User: A valine in a loop of the target, a DUF2218 domain-containing protein from Comamonadaceae, has several side chains of an antibody Fv gathered around it. How do mutations in that antibody change the interface?

The target sequence: MHAMFKPLSPQACSVSIEPLHMYCKTLRYEDAQGQFSVVVEYDVHGDVLLWELDIPADEARRKEVIENMESFLAKGPRKLRVAWKQSR

The starting heavy and light chains: VH: EVKLDETGGGLVQPGRPMKLSCVASGFKVSLVYINWVRQSPEKGLEWVAQISSKEDGGETYYSDSVKGRFTISRDDSKSSVYLQMNNLRAEDMGIYYCTSIQSAHDYWGQGTLVTVSA VL: DVVMTQTPLSLPVSLGDQASISCRSSQSLVNDLGNTFLHWYLQKPGQSPKLLIYKANIRISGVPDRFSGSGSGTDFTLKISRVEAEDLGVYFCSQSHSNTLTFGGGTKLEIK

This is the structural model for those sequences.
């Protein structure tokens, strides 16, 4: 018995970024599997910094969400930058 | 390399104006929030003024101690932020830093000394 | 306005000691999404402040693991497990939860 390996691909999702305070913003993410909000930060180059562990999901789901966000944001002027530090 | 470089400090008499400049390199100053923070032996670090990113409207904010006397502004074409200080007082004396406190990657200039003496 | 109160003002130590610095804010620095907007800086003589700890407990790249931050809400602590000579200077806490910045009064870490 073997399981079919599904390649990772971007899914339809929506990302909106709303003011919070200063360089911090609230990112709202939604796809077919759910929605959440997370604080993100605009860095000195204007890119969106996301702390990977702030995504409320297991490791496999976080990877999928990050890929979807990257694909969505690539359509606009700001790219996603992910912080992978475990010291949080 | 991201750098911030403050200039314009010096000796000034009470009641007189002074203008500080902050030149940014390695990034676009319009994309970020810039603050002026000053430091004195008596008060330590004290936030003075902020200008928001162009996307967030370029809005300006001031501490109560300087409101009405100081004006922060930005000139994107010169990669510069300014602090116009009018009616200077002895309590305004200190080292003035411009800073881009962004995420876990904040940047501070070297500071410029403002001395207010009769 | 958010008032930041730091204690002690001066902290004399011997090298190798543990050091503990306290910071209290007049308002909660935690937002609805659980982010804590409290930061720690070290300033050495003749230098601008350098960020050590971001959002209460995240060490900045290059900061040794003998530095740790903790706390929540309004009460925060910076600890240095074994003080080294390079750690001497003035420590500041700061908040960025509001649209303004405020700083603690500083704690001078110095040799007894």
């Amino acid at each position: 018995m073997h399981a079919m390996f599904k390649p990772l691909s971007p899914q339809a999702c929506s990302v909106s970024i709303e003011p919070l305070h200063m360089y911090c913003k609230t990112l709202r993410y939604e796809d077919a599997q759910g929605q959440f909000s997370v604080v993100v930060e605009y860095d000195v180059h204007g890119d969106v910094l996301l702390w990977e562990l702030d995504i409320p999901a297991d490791e496999a789901r976080r990877k999928e969400v990050i890929e979807n966000m990257e694909s969505f944001l690539a359509k606009g002027p700001r790219k996603l930058r992910v912080a992978w530090k475990q010291s949080r | 390399e991201v750098k911030l470089d403050e200039t314009g400090g010096g000796l000034v008499q009470p009641g007189r104006p002074m203008k500080l400049s902050c030149v940014a390199s390695g990034f676009k100053v319009s994309l970020v929030y810039i603050n002026w923070v000053r430091q004195s032996p008596e008060k330590g670090l004290e936030w003075v003024a902020q200008i928001s990113s162009k996307e967030d409207g370029g809005e300006t904010y001031y501490s109560d101690s300087v409101k009405g006397r100081f004006t922060i502004s930005r000139d994107d074409s010169k990669s510069s932020v300014y602090l116009q200080m009018n009616n200077l007082r002895a309590e305004d004396m200190g080292i003035y830093y411009c800073t881009s406190i962004q995420s876990a990657h904040d940047y501070w200039g070297q500071g410029t000394l403002v001395t207010v003496s009769a | 306005d958010v008032v930041m109160t730091q204690t002690p003002l001066s902290l004399p130590v011997s090298l190798g000691d543990q050091a503990s610095i306290s910071c209290r804010s007049s308002q909660s620095l935690v937002n609805d999404l659980g982010n804590t907007f409290l930061h720690w800086y070290l300033q050495k003589p003749g230098q601008s402040p350098k960020l050590l700890i971001y959002k209460a407990n995240i060490r900045i790249s290059g900061v040794p693991d003998r530095f740790s931050g903790s706390g929540s809400g309004t009460d925060f602590t910076l600890k240095i497990s074994r003080v080294e000579a390079e750690d001497l200077g003035v420590y500041f806490c700061s908040q960025s939860h509001s649209n303004t910045l405020t700083f603690g009064g500083g704690t001078k870490l110095e040799i007894k």

Advisor: Every structure and binding change here is computed, not measured. Numbering runs sequentially along each chain, not by an antibody scheme. Residues labelled heavy-chain or light-chain are the binder's, and all others are the target's. Each trial is compared with the parent, the best design so far.

User: Heavy-chain Val32, in CDR-H1, rests against the target's Val44. Does Val32 to Ser strengthen the binder's hold?

Advisor: Yes, predicted binding strengthens, and this becomes the parent. Serine still touches Val44, which gains a backbone-to-backbone hydrogen bond with heavy-chain Lys28 and a contact with heavy-chain Leu31. The smaller side chain probably lets the loop settle closer.

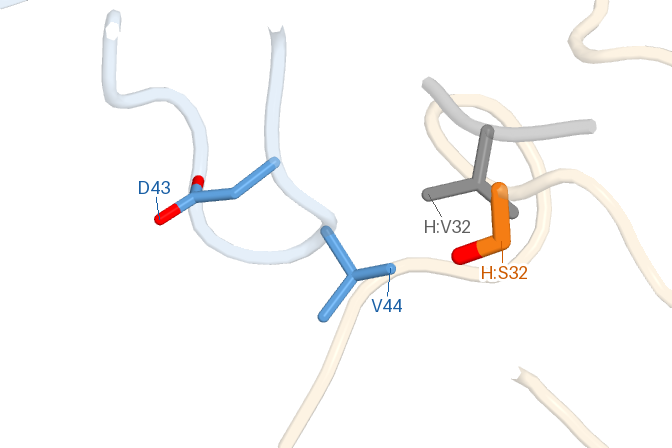
Heavy-chain Val32 to Ser beside Asp43 and Val44, with the old side chain gray, the new one orange and target residues blue. These views use one predicted model apiece and draw its polar contacts as dashes; the text counts only contacts that most of the models share.

User: Heavy-chain Phe27 and Leu31 touch Val44, while heavy-chain Ile101 grazes Tyr23. Would Phe27 to Met, Leu31 to Phe and Ile101 to Asp together strengthen the grip?

Advisor: No, the predicted grip weakens, so the parent stays. The phenylalanine reaches His45, Gly46 and Arg78, and the aspartate meets Tyr23, but heavy-chain Gln102 and His105 lose hydrogen bonds to Tyr42 and Asp43. Disturbing CDR-H3 may outweigh the added contacts, though no single mutation can be blamed.

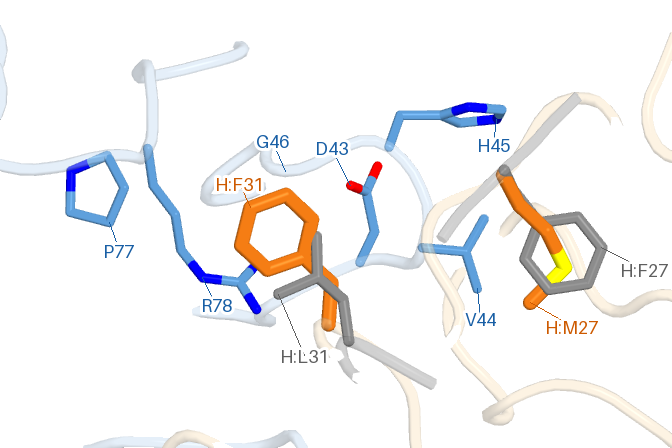
Heavy-chain Leu31 to Phe and Phe27 to Met, with the target's Asp43 through Gly46 and Arg78.

User: Heavy-chain Ser32 touches Val44, heavy-chain His105 hydrogen-bonds to Asp43 and touches His45, and light-chain Asn35 lies on Val39. Any benefit from combining Ser32 to Val, His105 to Ser and Asn35 to His?

Advisor: None. The set is a predicted liability and is dropped. Light-chain His35 bonds to Asp54, but heavy-chain Ser105 hardly reaches Asp43. With valine restored, heavy-chain Lys28 loses its backbone bond to Val44, consistent with the first trial. Either loss could contribute.

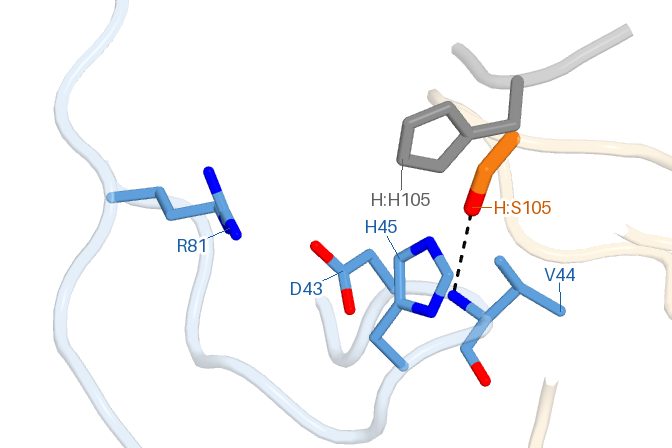
Heavy-chain His105 to Ser near Asp43, Val44 and His45.

User: Heavy-chain Ala104, in CDR-H3, only brushes Glu41. Does Ala104 to Leu reduce the hold?

Advisor: No, the modelled hold becomes firmer, and this is the new parent. Leucine lies against Leu49 and Trp51, probably covering a hydrophobic patch on the target's strand that alanine is too short to fill.

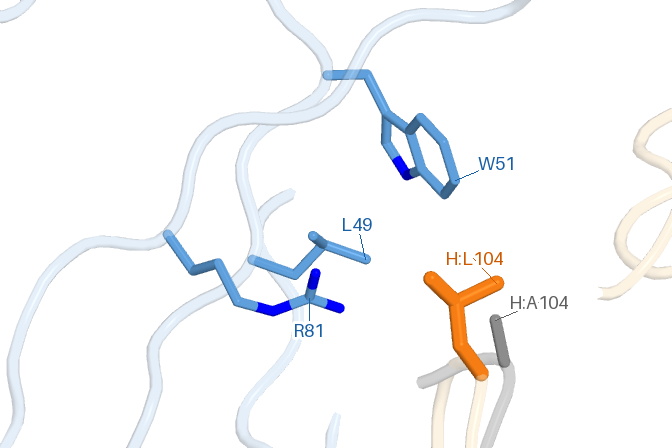
Heavy-chain Ala104 to Leu beside Leu49 and Trp51.

User: Light-chain Asn35, in CDR-L1, contacts Val39. Is the Asn35 to Ser variant expected to keep, gain or lose binding?

Advisor: It is likely to keep it, and the parent stands. Serine nearly loses touch with Val39, which suggests that this contact contributes little.

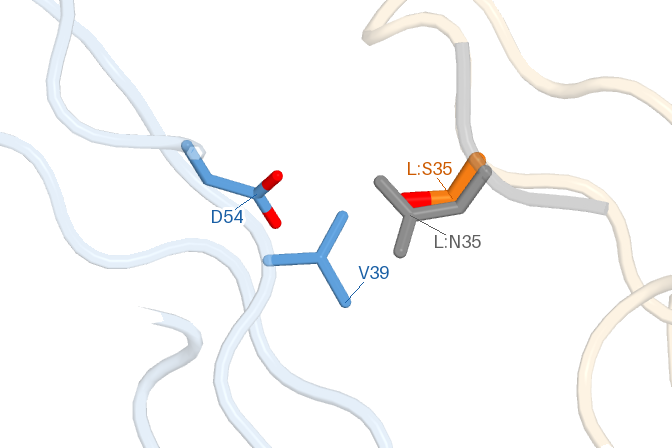
Light-chain Asn35 to Ser near Val39 and Asp54.

User: Heavy-chain Tyr33 touches Tyr23 and bonds to the Met22 backbone. Light-chain Ser96 makes a backbone hydrogen bond with His21, and light-chain Asn99 skims His21 and Met22. Do Tyr33 to Leu, Ser96 to His and Asn99 to His strengthen the hold?

Advisor: No, predicted binding stays roughly where it is, and none is kept. The leucine retains the packing without the hydrogen bond, while light-chain His96 bonds to Tyr23 and light-chain His99 to the Met22 backbone. Gains and losses may cancel.

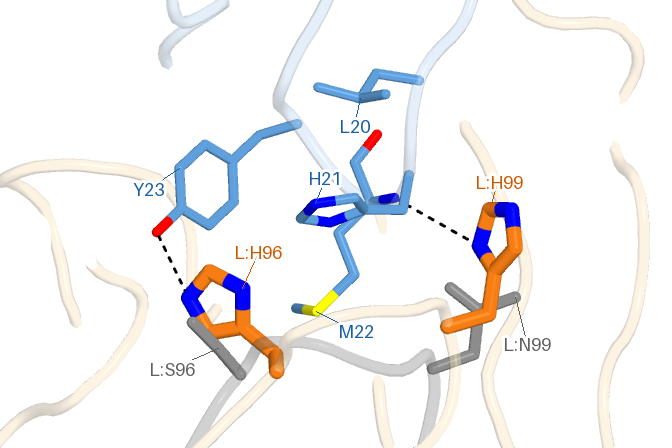
Light-chain Ser96 to His and Asn99 to His, with the target's Leu20 through Tyr23.

User: Light-chain Asn57, in CDR-L2, has no lasting target contact in this parent. Would Asn57 to Ser strengthen the grip?

Advisor: No, computed binding is about the same, so asparagine remains. Serine finds no stable partner either, as might be expected at the rim of the site.

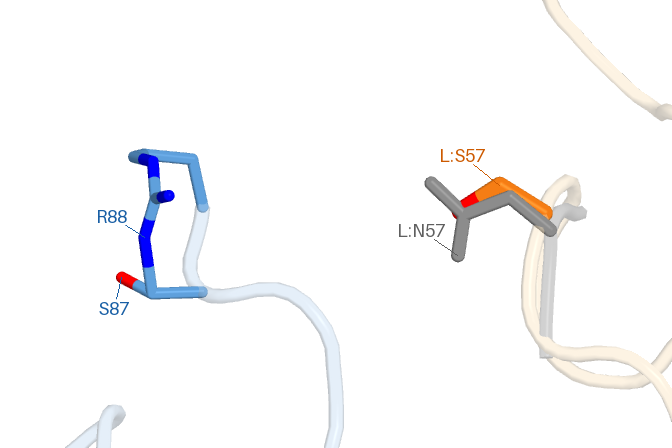
Light-chain Asn57 to Ser, with the target's Ser87 and Arg88.

User: Back at light-chain Asn35, against Val39, is there any benefit from Asn35 to Lys?

Advisor: No predicted benefit, no harm, and no change of parent. Lysine keeps the Val39 contact and forms a salt bridge with Asp54, while light-chain Tyr54 slips off Trp51. If the bridge is exposed, it may barely repay the cost of displacing water.

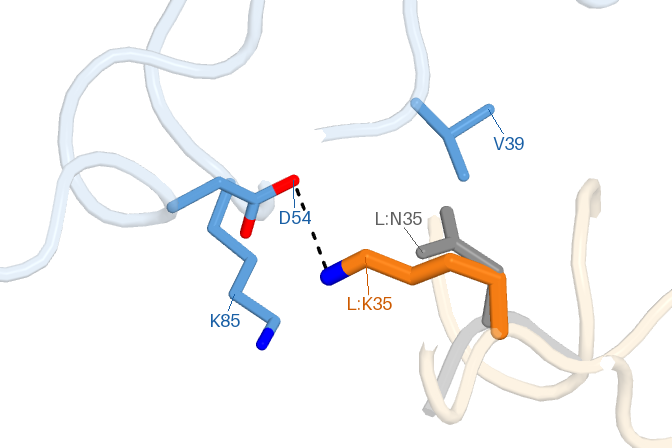
Light-chain Asn35 to Lys near Val39, Asp54 and Lys85.

User: Light-chain Ser96, in CDR-L3, bonds to His21 through its backbone. Does Ser96 to Thr reduce the hold?

Advisor: No, the modelled hold is essentially unaffected, and the parent stays. Threonine preserves that bond, which needs no particular side chain, and adds a Met22 contact that seems too minor to matter.

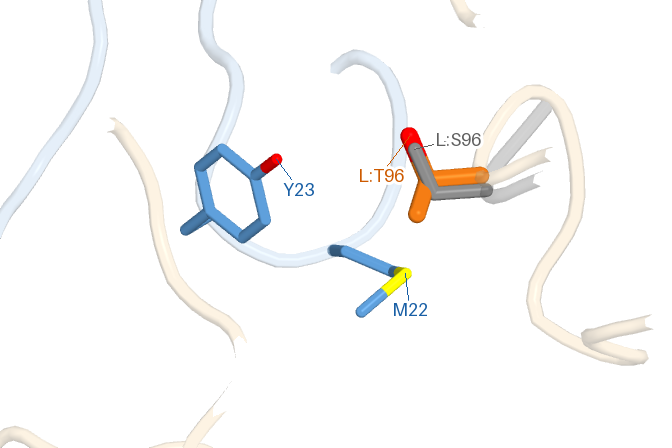
Light-chain Ser96 to Thr beside Met22 and Tyr23.

User: Heavy-chain Phe27 sits against Val44. Should Phe27 to Leu keep, gain or lose binding?

Advisor: It is predicted to keep it, without displacing the parent. Leucine also meets Val44, although heavy-chain Ser32 and His105 lose touch with that residue. A hydrophobic side chain seems sufficient here, even without a ring.

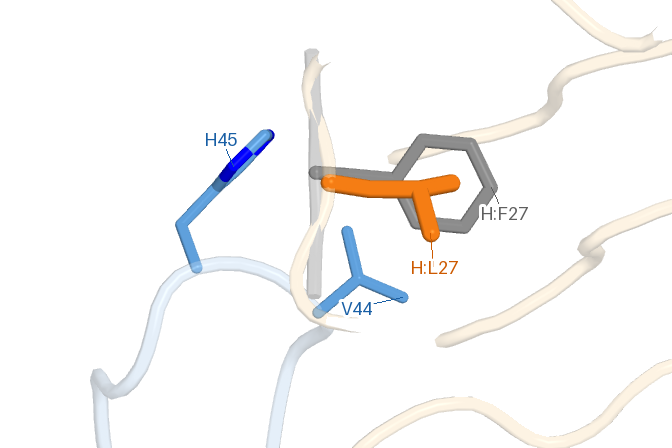
Heavy-chain Phe27 to Leu beside Val44 and His45.

User: Heavy-chain Ser100 grazes Val44, light-chain Phe37 lies on His21 and Cys24, and light-chain Asn57 has no stable contact. Do Ser100 to Glu, Phe37 to Val and Asn57 to Leu strengthen the hold?

Advisor: No, predicted binding gets much weaker, and all are discarded. The glutamate bonds to Tyr23 and presses on Val44, but heavy-chain Lys28 loses its backbone bond there. Neither new light-chain residue keeps contact with the target. Crowding a charge against Val44 and removing the ring from His21 are both plausible causes, and this trial cannot separate them.

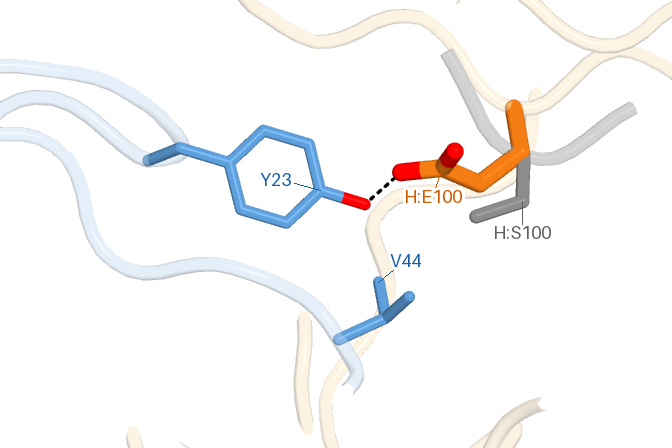
Heavy-chain Ser100 to Glu beside Tyr23 and Val44.

User: Heavy-chain Leu104 covers Leu49 and Trp51. Would Leu104 to His strengthen the grip?

Advisor: No, it weakens the predicted grip, so leucine stays. Histidine touches the same residues, but neighboring heavy-chain His105 loses its hydrogen bond to Asp43. A polar ring probably suits this greasy patch less well and may shift the loop.

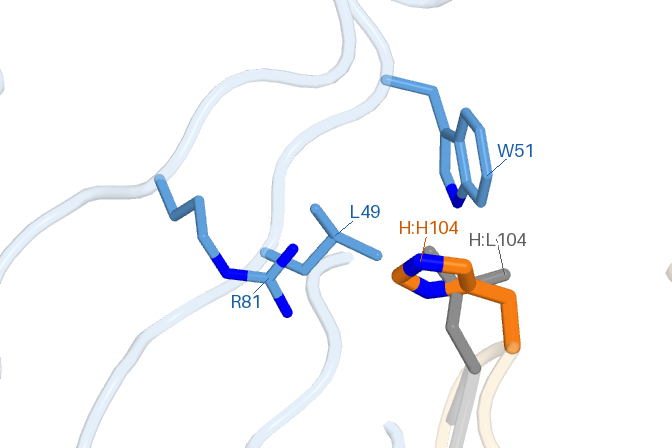
Heavy-chain Leu104 to His beside Leu49 and Trp51.

User: Light-chain Asn31 brushes Leu20 and Val39, light-chain Phe37 contacts His21 and Cys24, and light-chain His97 just reaches His21. Any benefit from Asn31 to Asp, Phe37 to Trp and His97 to Leu?

Advisor: Yes, a predicted benefit, making this the parent. Each new residue packs against His21 and hydrogen-bonds to it, the leucine through its backbone, while light-chain Ser96 gives up its own bond. The tryptophan also touches Cys24 and Glu41. Enclosing His21, whose ring can both pack and hydrogen-bond, probably helps, but the credit belongs to the set.

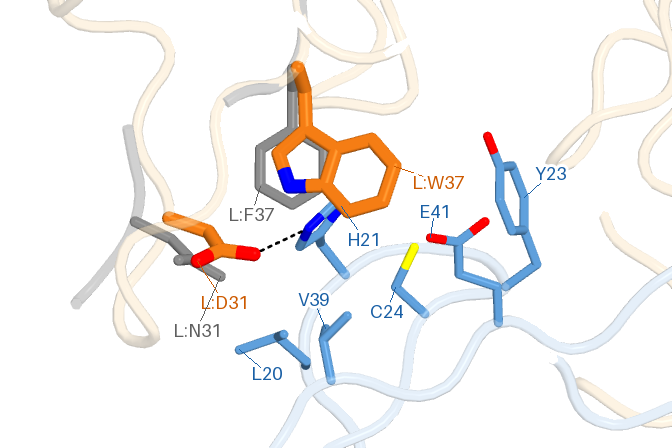
Light-chain Phe37 to Trp and Asn31 to Asp, with His21, Cys24, Val39 and Glu41.

User: Heavy-chain Gln102, in CDR-H3, touches Tyr23, Asp43 and Val44 and bonds to the Tyr42 backbone. Does Gln102 to Gly reduce the hold?

Advisor: Yes, the computed hold is reduced, and glutamine stays. Glycine scarcely reaches Tyr23 or Asp43, and heavy-chain Lys28 loses its backbone bond to Val44. Glutamine likely ties the target's two loops to the antibody, while glycine leaves a gap and more flexibility.

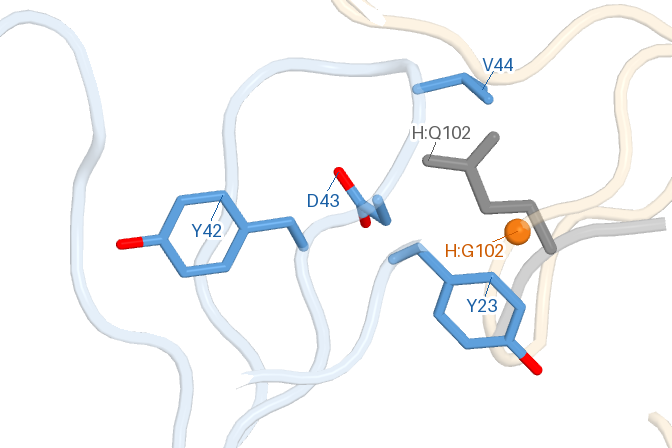
Heavy-chain Gln102 to Gly among Tyr23, Tyr42, Asp43 and Val44.

User: In this parent, light-chain Asn57 grazes Arg88. Is Asn57 to Ser now expected to keep, gain or lose binding?

Advisor: It is likely to keep it, leaving the parent unchanged. Serine makes no lasting contact, so the Arg88 touch appears dispensable.

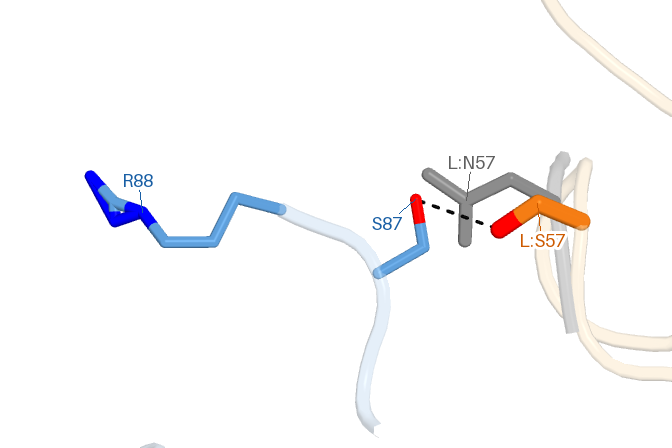
Light-chain Asn57 to Ser, shown with Ser87 and Arg88.

User: Which design is best overall?

Advisor: The one with heavy-chain Val32 to Ser and Ala104 to Leu, plus light-chain Asn31 to Asp, Phe37 to Trp and His97 to Leu. It is predicted to bind far better than the start, with a confidently modelled interface.

Its sequences: VH: EVKLDETGGGLVQPGRPMKLSCVASGFKVSLSYINWVRQSPEKGLEWVAQISSKEDGGETYYSDSVKGRFTISRDDSKSSVYLQMNNLRAEDMGIYYCTSIQSLHDYWGQGTLVTVSA VL: DVVMTQTPLSLPVSLGDQASISCRSSQSLVDDLGNTWLHWYLQKPGQSPKLLIYKANIRISGVPDRFSGSGSGTDFTLKISRVEAEDLGVYFCSQSLSNTLTFGGGTKLEIK

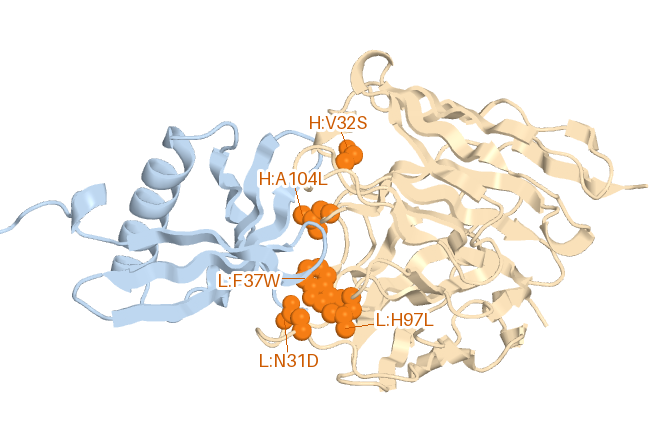
The final complex, with the target pale blue, the binder pale orange and side chains that differ from the start as orange spheres.

User: So what does this target want from a binder?

Advisor: The predictions favor a close fit around Val44: small serine at heavy-chain 32, a hydrophobic residue at heavy-chain 27, and room for the backbone bond from heavy-chain Lys28. In CDR-H3 they favor glutamine at 102, bonding to the Tyr42 backbone, and leucine at 104, over Leu49 and Trp51. Around His21 they favor light-chain Asp31, Trp37 and Leu97 as a group.

The best model also has heavy-chain His105 bonded to Asp43, and salt bridges from heavy-chain Glu55 to Arg78, heavy-chain Asp56 to Lys25 and light-chain Lys55 to Glu41, though none is tested alone. The single mutations at light-chain 35, 57 and 96 make little predicted difference.

The predictions argue against valine at heavy-chain 32, glycine at heavy-chain 102, and alanine or histidine at heavy-chain 104. They also disfavor the combination containing heavy-chain Glu100 and light-chain Val37. Added contacts offer no predicted gain in the variants that break the hydrogen bonds along Tyr42, Asp43 and Val44.